Mutating a nanobody against a FeoA-like protein

The target was a ferrous iron transporter FeoA-like domain-containing protein from Chloroflexota.

Target sequence: MIPVAVMNLSMAASGEKVRMVSIQGGHELRKRLADLGLNIGEEVYVIQVACDGPMLLGVKDSRLAIGRGMAHKIMVEPA

Starting nanobody, numbered sequentially rather than by an antibody scheme: QWQLVESGGGLVQAGGSLRLSCTASGFTLSIYPMAWYRQTAGNEREWVAFITKRGSASYAKSVKGRFTISRDNAKNTVYLQMNSLKPEDTAVYYCATYVADPFGIEVPGYWGQGTPVTVSS

Predicted complex (target, then binder):
């Protein structure tokens, strides 16, 4: 049985609220994301998903843009 | 040195319009995403609008439909057209360049000095 609730962040749509589940990367990447407020269990609001551009995300009061490759490394679930 | 200079702020009646400009010197805007933020006293800066280097725009819910962000790369300038202004739009408006860190995560990394906007009722 495959859990259908967990997906990579690159699959989320504009206006969705998701929760951080895991990060597919090394310690330095995880530390950087944590410094920006992207901790496991944190809610993330997907503000914009541009067709050929980065994803714009809201995390608490922070707004950041990540490329699609980075979004693929971040696993989320519906919040 | 990198410099962003906002202009076009001022006093306007509710329902009015203003156009803000943000001109860069010392670097080329065309390769960076840009944003407008605003700040009221005692509060953190609030995101208003974002434009990708290719021109795709997004907006905070409170301004969507009233504000338009655009860029003119030939003039090294980003604009914020503000229509149907409300007293709650009163703030200092800041232009920001999003810069990538070593992991390719883009955050506001360079800011202008701000241009004040006051909307009277």

All structures and binding effects described here were computed, not measured.

According to the structural model, mutating the binder's Thr52 to Gln increased binding. In CDR2, threonine had only grazed the target's Gln48. The longer glutamine packed against that residue and hydrogen bonded both to it and to the backbone of target Pro54, so its reach and polar tip probably explained the gain. This mutant became the current lead.

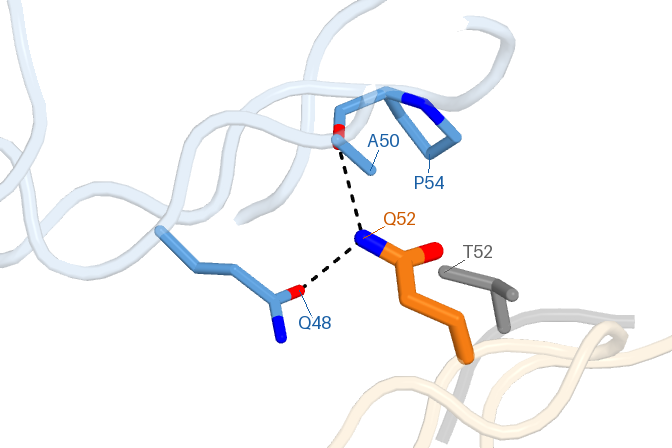
Thr52 to Gln near target Gln48, Ala50 and Pro54, with the old side chain gray, the new one orange and target residues blue. These views use one predicted model apiece and draw its polar contacts as dashes; the text goes by what most predictions agree on, which may be fewer bonds.

Gly104 to Leu, Ile105 to Asp and Glu106 to Tyr were examined together, and predicted binding fell sharply. In this stretch of CDR3, Ile105 had rested against target Leu33, Leu36, Ile66 and Met70, while Glu106 paired backbone to backbone with target Ala65. The mutant could not be placed reliably. A charge among those hydrophobic residues was a plausible cause, though not an isolated one.

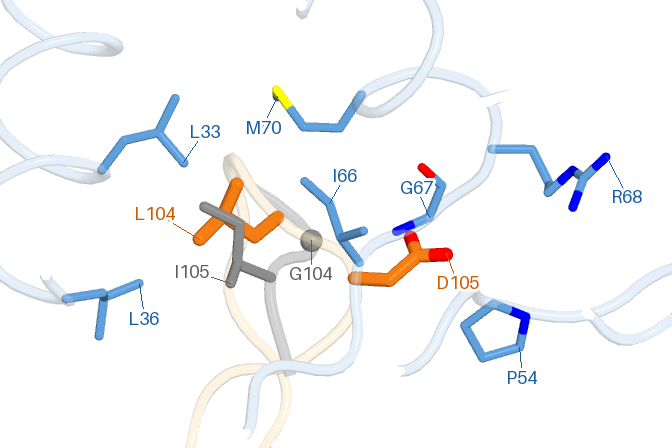
Ile105 to Asp and Gly104 to Leu near target Leu33, Leu36, Ile66 and Met70.

Tyr98 to Gly, applied to the current lead, yielded a far looser predicted binder. This CDR3 tyrosine had lain against the target's strand residues Arg63 and Leu64 and hydrogen bonded to the Arg63 backbone. With the side chain gone, no dependable complex emerged, suggesting that it served as an anchor.

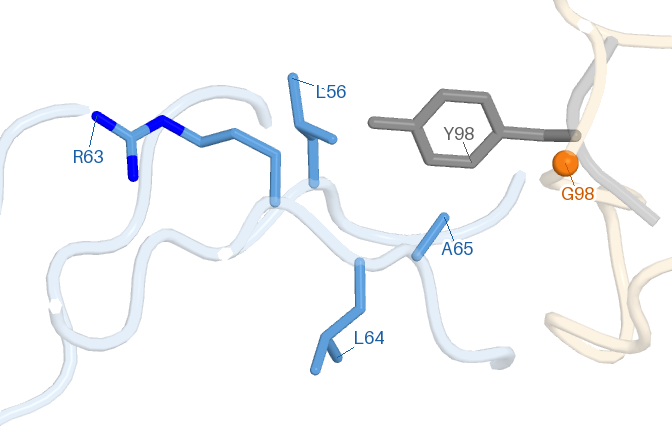
Tyr98 to Gly, overlaid on the lead's pose, near target Arg63 and Leu64.

In the model, Ser58 to Asp greatly decreased binding. The CDR2 serine had hydrogen bonded to target Gln48, and the mutant's position on the target was uncertain. Serine's hydroxyl can donate a hydrogen bond whereas a charged aspartate side chain cannot, which may have mattered here.

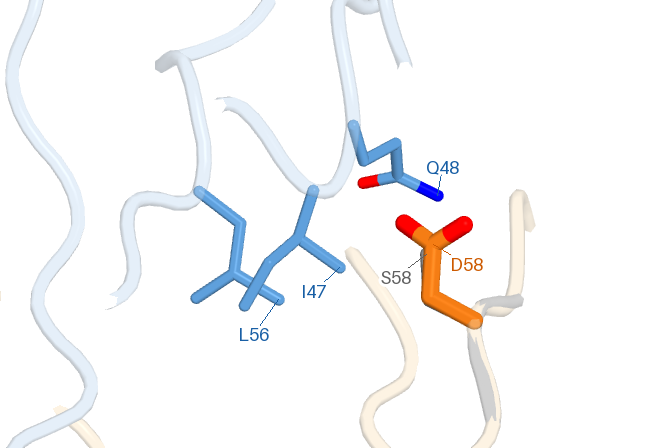
Ser58 to Asp, overlaid on the lead's pose, near target Ile47, Gln48 and Leu56.

The next mutant combined Ser56 to His, Asp101 to Trp and Phe103 to Tyr. Computed binding was much diminished, with no trustworthy pose. Ser56 had only brushed target Gln48, but Asp101 had formed a salt bridge with target Arg32, and Phe103 had covered the target's helical Glu28, Leu29 and Arg32. Losing the charge pair while adding bulk may have disrupted that fit.

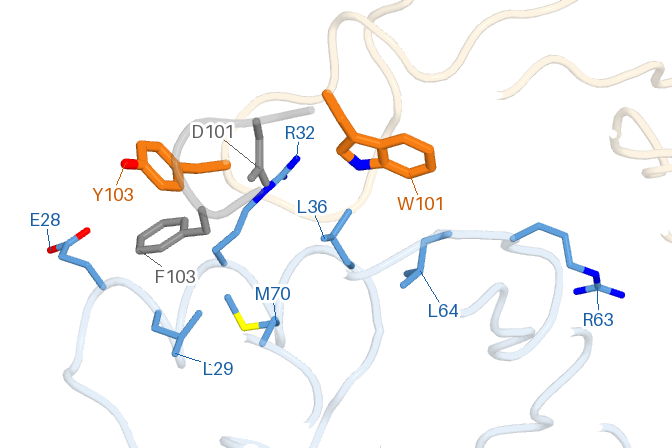
Phe103 to Tyr and Asp101 to Trp, overlaid on the lead's pose, near target Glu28, Leu29 and Arg32.

Pro33 to Ile with Lys53 to Arg gave a tighter predicted binder. The CDR1 proline had made no steady contact, whereas isoleucine lightly touched target Pro54 and Ala65. Neither lysine nor arginine at CDR2 position 53 engaged the target consistently, and binder Glu106 stopped packing against Ala65, so the contacts did little to explain the gain. Both mutations joined the current lead.

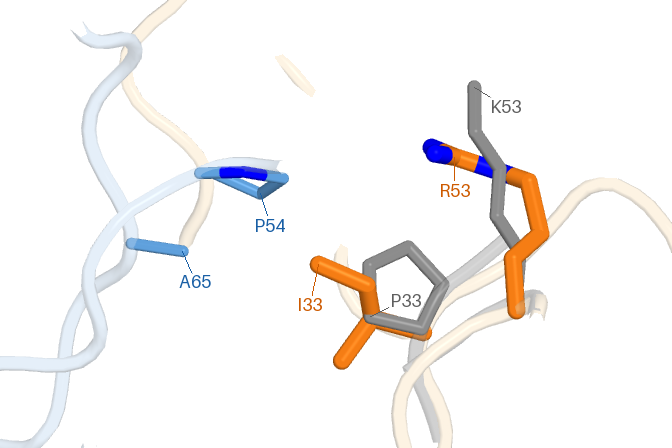
Pro33 to Ile and Lys53 to Arg, with target Pro54 and Ala65.

According to the prediction, Gln52 to Tyr, Ser58 to Tyr and Phe103 to His together decreased binding severely. Tyr52 kept the bond to target Pro54 but not the one to Gln48, Tyr58 still bonded to Gln48, and His103 met the same helix residues as phenylalanine. Binder Ala57, however, lost its backbone hydrogen bond to Gln48. Two large rings may have disturbed CDR2's bonding, although the histidine could also have contributed.

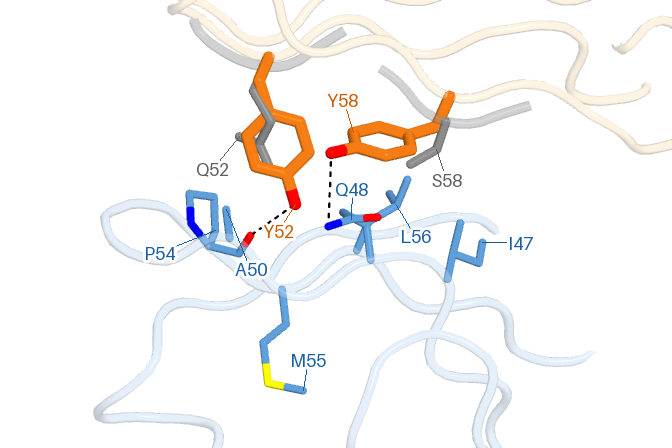
Gln52 to Tyr and Ser58 to Tyr near target Gln48, Ala50 and Pro54.

Gln52 to Ile and Ile105 to Glu were tested as a pair. Predicted binding dropped steeply, and no convincing arrangement was found. An isoleucine side chain cannot reproduce glutamine's hydrogen bonds to target Gln48 and Pro54, and glutamate brought charge to a position that had faced target Leu33, Leu36 and Ile66. Either could have been responsible.

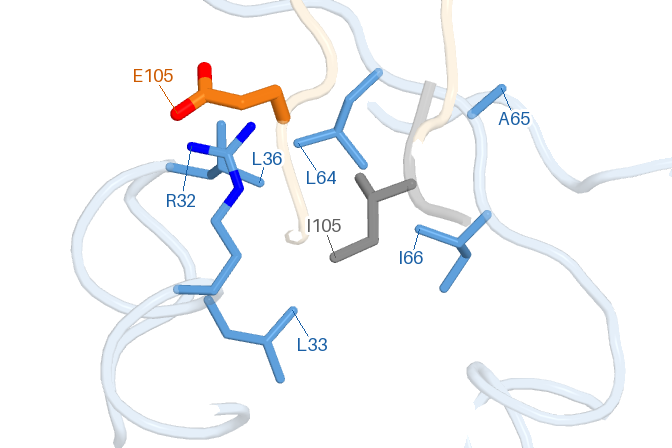
Ile105 to Glu, overlaid on the lead's pose, near target Leu33, Leu36 and Ile66.

Combining Gln52 to Leu, Ala57 to Gln and Ile105 to Tyr produced a much weaker modelled binder of uncertain orientation. Leucine removed the polar tip at position 52, and tyrosine may have been too large for the hydrophobic patch that held Ile105. Ala57 had bonded to target Gln48 through its backbone, making that mutation harder to interpret.

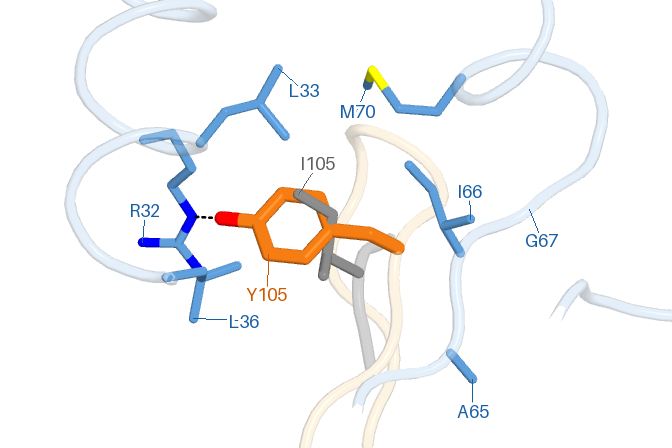
Ile105 to Tyr near target Leu33, Leu36 and Ile66.

The model indicated that Gln52 to Ser, Arg54 to Ser and Phe103 to Asp strongly decreased binding. The short serines gave up hydrogen bonds to target Gln48 and the backbones of target Pro54 and Asp52. Asp103 gained a salt bridge with target Arg32 but left Glu28 and Leu29. Neither that bridge nor new contacts from binder Phe50 and Ser56 to Gln48 appeared to compensate.

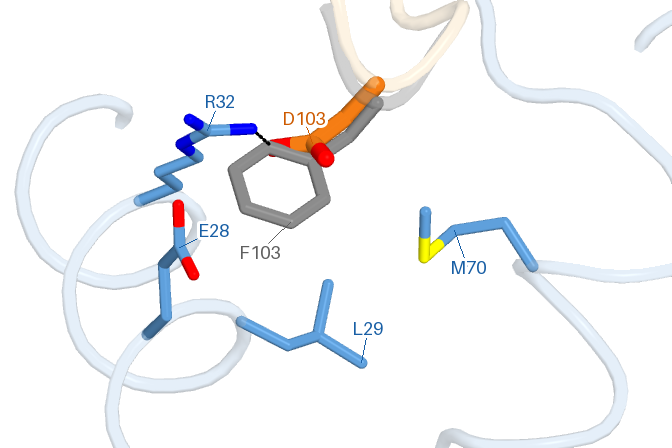
Phe103 to Asp near target Glu28, Leu29, Arg32 and Met70.

Phe103 to Ala was examined alone, and it greatly diminished predicted binding. Where the ring had spread across target Glu28, Leu29 and Arg32, the methyl group merely skimmed Arg32 and Met70. Although binder Ile105 picked up packing against target Leu64, the result pointed to the ring as a major support.

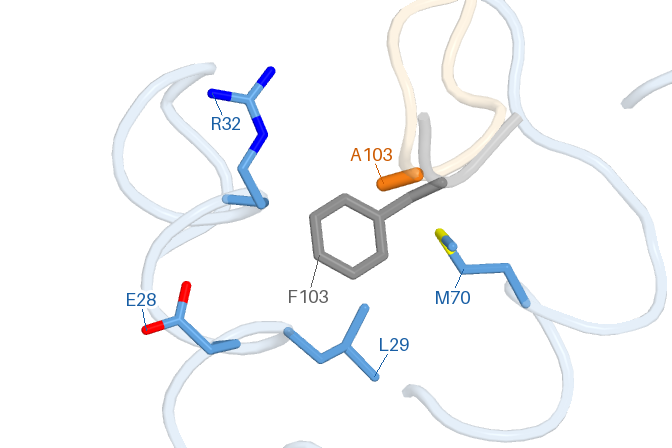
Phe103 to Ala near target Glu28, Leu29, Arg32 and Met70.

Gln52 to His, applied to the current lead, yielded a far looser predicted binder. Histidine still hydrogen bonded to target Gln48 and leaned on target Leu56, but it no longer packed against Gln48 or bonded to the backbone of target Pro54. Being polar was apparently not enough, and the value of glutamine probably lay in bonding to both partners at once.

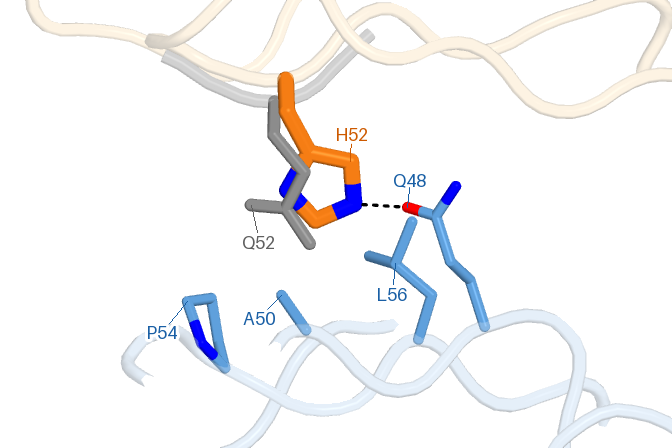
Gln52 to His near target Gln48, Pro54 and Leu56.

According to the structural model, Phe103 to Ile decreased binding, though the loss was smaller than with alanine. Isoleucine held on to target Leu29 and Arg32 and added Met70, but lost Glu28. Hydrophobic bulk seemed to do part of the job, with a broad, flat ring fitting the helix better.

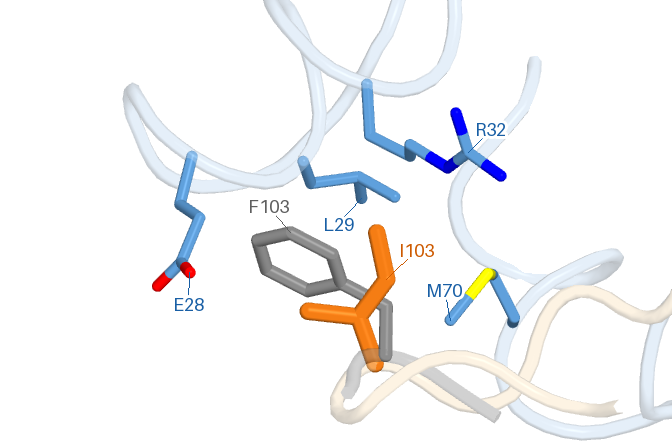
Phe103 to Ile near target Glu28, Leu29, Arg32 and Met70.

The binder mutations Leu29 to Ile, Ala100 to Pro and Val107 to Thr were examined together, and they enhanced predicted binding. Positions 29 in CDR1 and 100 in CDR3 had no lasting contact with the target before or after. Val107 had grazed target Leu36 and Leu64, and threonine added only a light touch on target Arg32. Nearby, binder Phe103 gained packing against target Met70. Proline restricts the backbone and may have steadied CDR3, but no single mutation could be credited. All three were carried into the current lead.

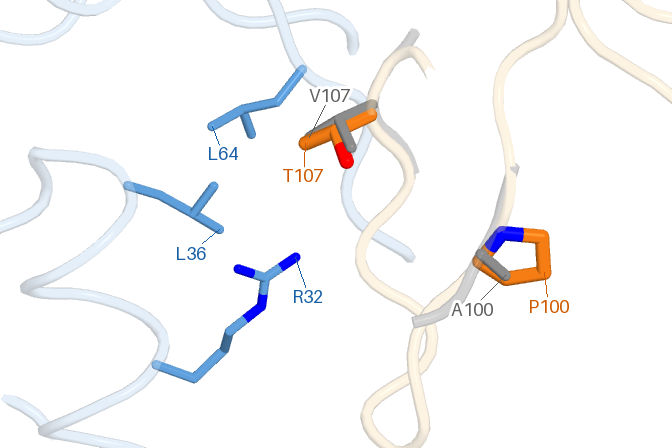
Val107 to Thr and Ala100 to Pro, with target Arg32, Leu36 and Leu64.

Phe50 to Gln with Pro108 to Arg made a much looser modelled binder that had no reliable pose. Phe50, in CDR2, had pressed against target Leu56 and Arg63, while Pro108, in CDR3, had only just reached Arg63. The pair removed an aromatic surface and put a positive charge near that arginine, and either change could have hurt.

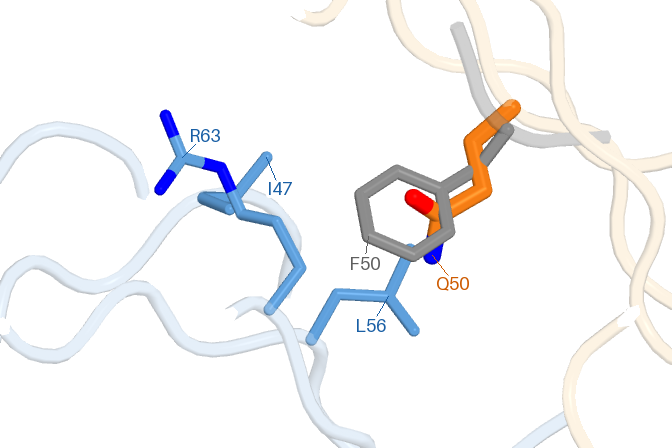
Phe50 to Gln near target Ile47, Leu56 and Arg63.

In the model, Arg53 to Asn, Tyr98 to Thr and Glu106 to Ile decreased binding heavily and left the complex poorly defined. Arg53 had scarcely met target Pro54, but the other two had gripped a target strand, Tyr98 at Arg63 and Leu64 and Glu106 at Ala65. Given the earlier result with glycine, losing the tyrosine was a likely contributor.

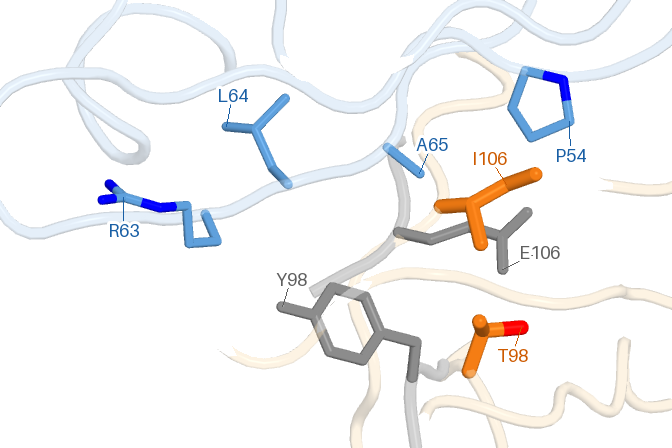
Glu106 to Ile and Tyr98 to Thr near target Arg63, Leu64 and Ala65.

Gln52 to Ser was then examined by itself, and it diminished computed binding. Serine made no consistent contact, so the hydrogen bonds to target Gln48 and the Pro54 backbone both disappeared. It was probably too short to span the gap. The loss was milder than with histidine, suggesting that an ill-fitting ring cost more here than a small side chain that fell short.

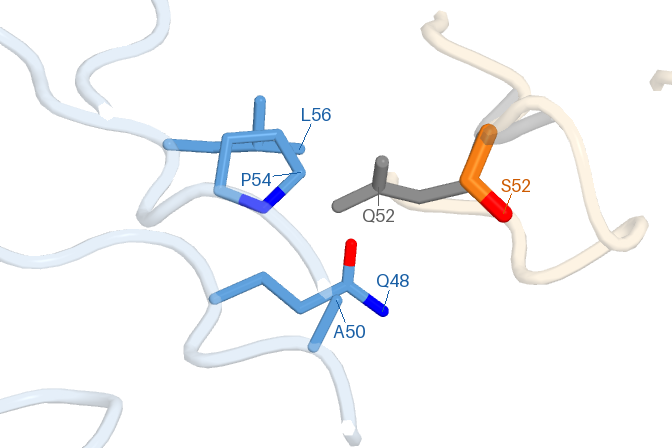
Gln52 to Ser near target Gln48, Ala50 and Pro54.

Ile33 to Asp, Ala57 to Thr and Phe103 to Asp together yielded a far weaker predicted binder, which could not be positioned with confidence. Ile33 had sat loosely beside target Pro54, Leu56 and Ala65, and the Ala57 backbone had bonded to target Gln48. Phe103 had by now covered target Glu28, Leu29, Arg32 and Met70. Trading two hydrophobic side chains for charges probably suited these surfaces poorly, in line with the other replacements of Phe103.

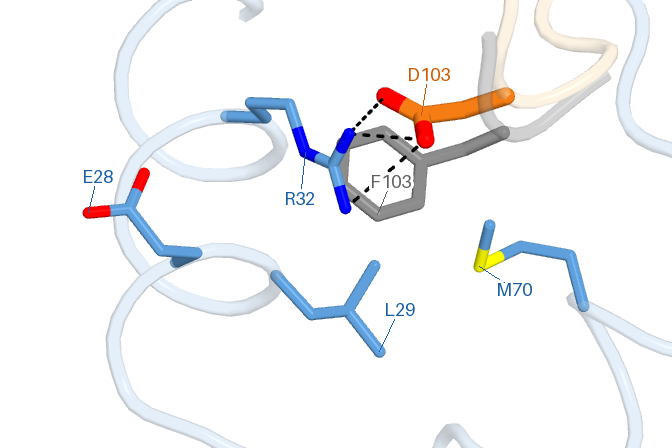
Phe103 to Asp near target Glu28, Leu29, Arg32 and Met70.

According to the prediction, Phe103 to Ile, Ile105 to Phe and Thr107 to Tyr greatly decreased binding. Ile103 kept target Leu29 and Arg32 but lost Glu28 and Met70. Phe105 retained target Leu33 and Leu36 and added Leu38 and Ile66, while Tyr107 only brushed target Leu64. Binder Phe50 also gained packing against target Ile47, and binder Gly104 formed a backbone bond with target Gly67. The missing ring at position 103 probably accounted for some of the loss, but the contacts did not explain its size.

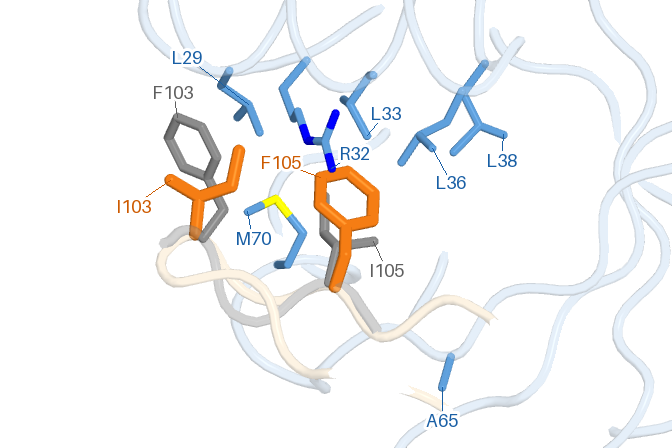
Ile105 to Phe and Phe103 to Ile near target Leu29, Arg32, Leu33, Leu36 and Leu38.

The best design overall carried Leu29 to Ile, Pro33 to Ile, Thr52 to Gln, Lys53 to Arg, Ala100 to Pro and Val107 to Thr. It was predicted to bind far better than the starting nanobody, and its interface was modelled with confidence.

Final sequence: QWQLVESGGGLVQAGGSLRLSCTASGFTISIYIMAWYRQTAGNEREWVAFIQRRGSASYAKSVKGRFTISRDNAKNTVYLQMNSLKPEDTAVYYCATYVPDPFGIETPGYWGQGTPVTVSS

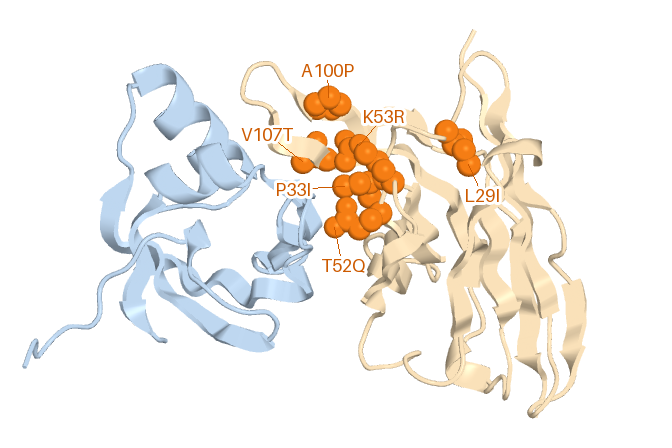
The whole final complex, with the target pale blue, the binder pale orange and the side chains that differ from the start as orange spheres.

The predictions favored a binder that met target Gln48 with hydrogen bonds from CDR2. Glutamine at binder position 52 linked that residue to the backbone of target Pro54, supported by bonds to Gln48 from binder Ser56, Ser58 and the Ala57 backbone. Along the target's strands, the favored design placed aromatic side chains, Trp47, Phe50 and Tyr98, around target Arg63 and paired the Glu106 backbone with target Ala65. On the helical face, it used phenylalanine at 103 across target Glu28, Leu29, Arg32 and Met70, isoleucine at 105 against target Leu33 and Leu36, and aspartate at 101 opposite target Arg32.

The clearest things to avoid, judging from single mutations in the model, were a short or ring-shaped side chain at binder position 52, aspartate at 58, and loss of the ring at 98 or 103. Charged or aromatic residues at 105 also appeared unfavorable, though they were only tried alongside other mutations. The predicted gains all came from positions that had touched the target lightly or not at all, with the main anchors left in place.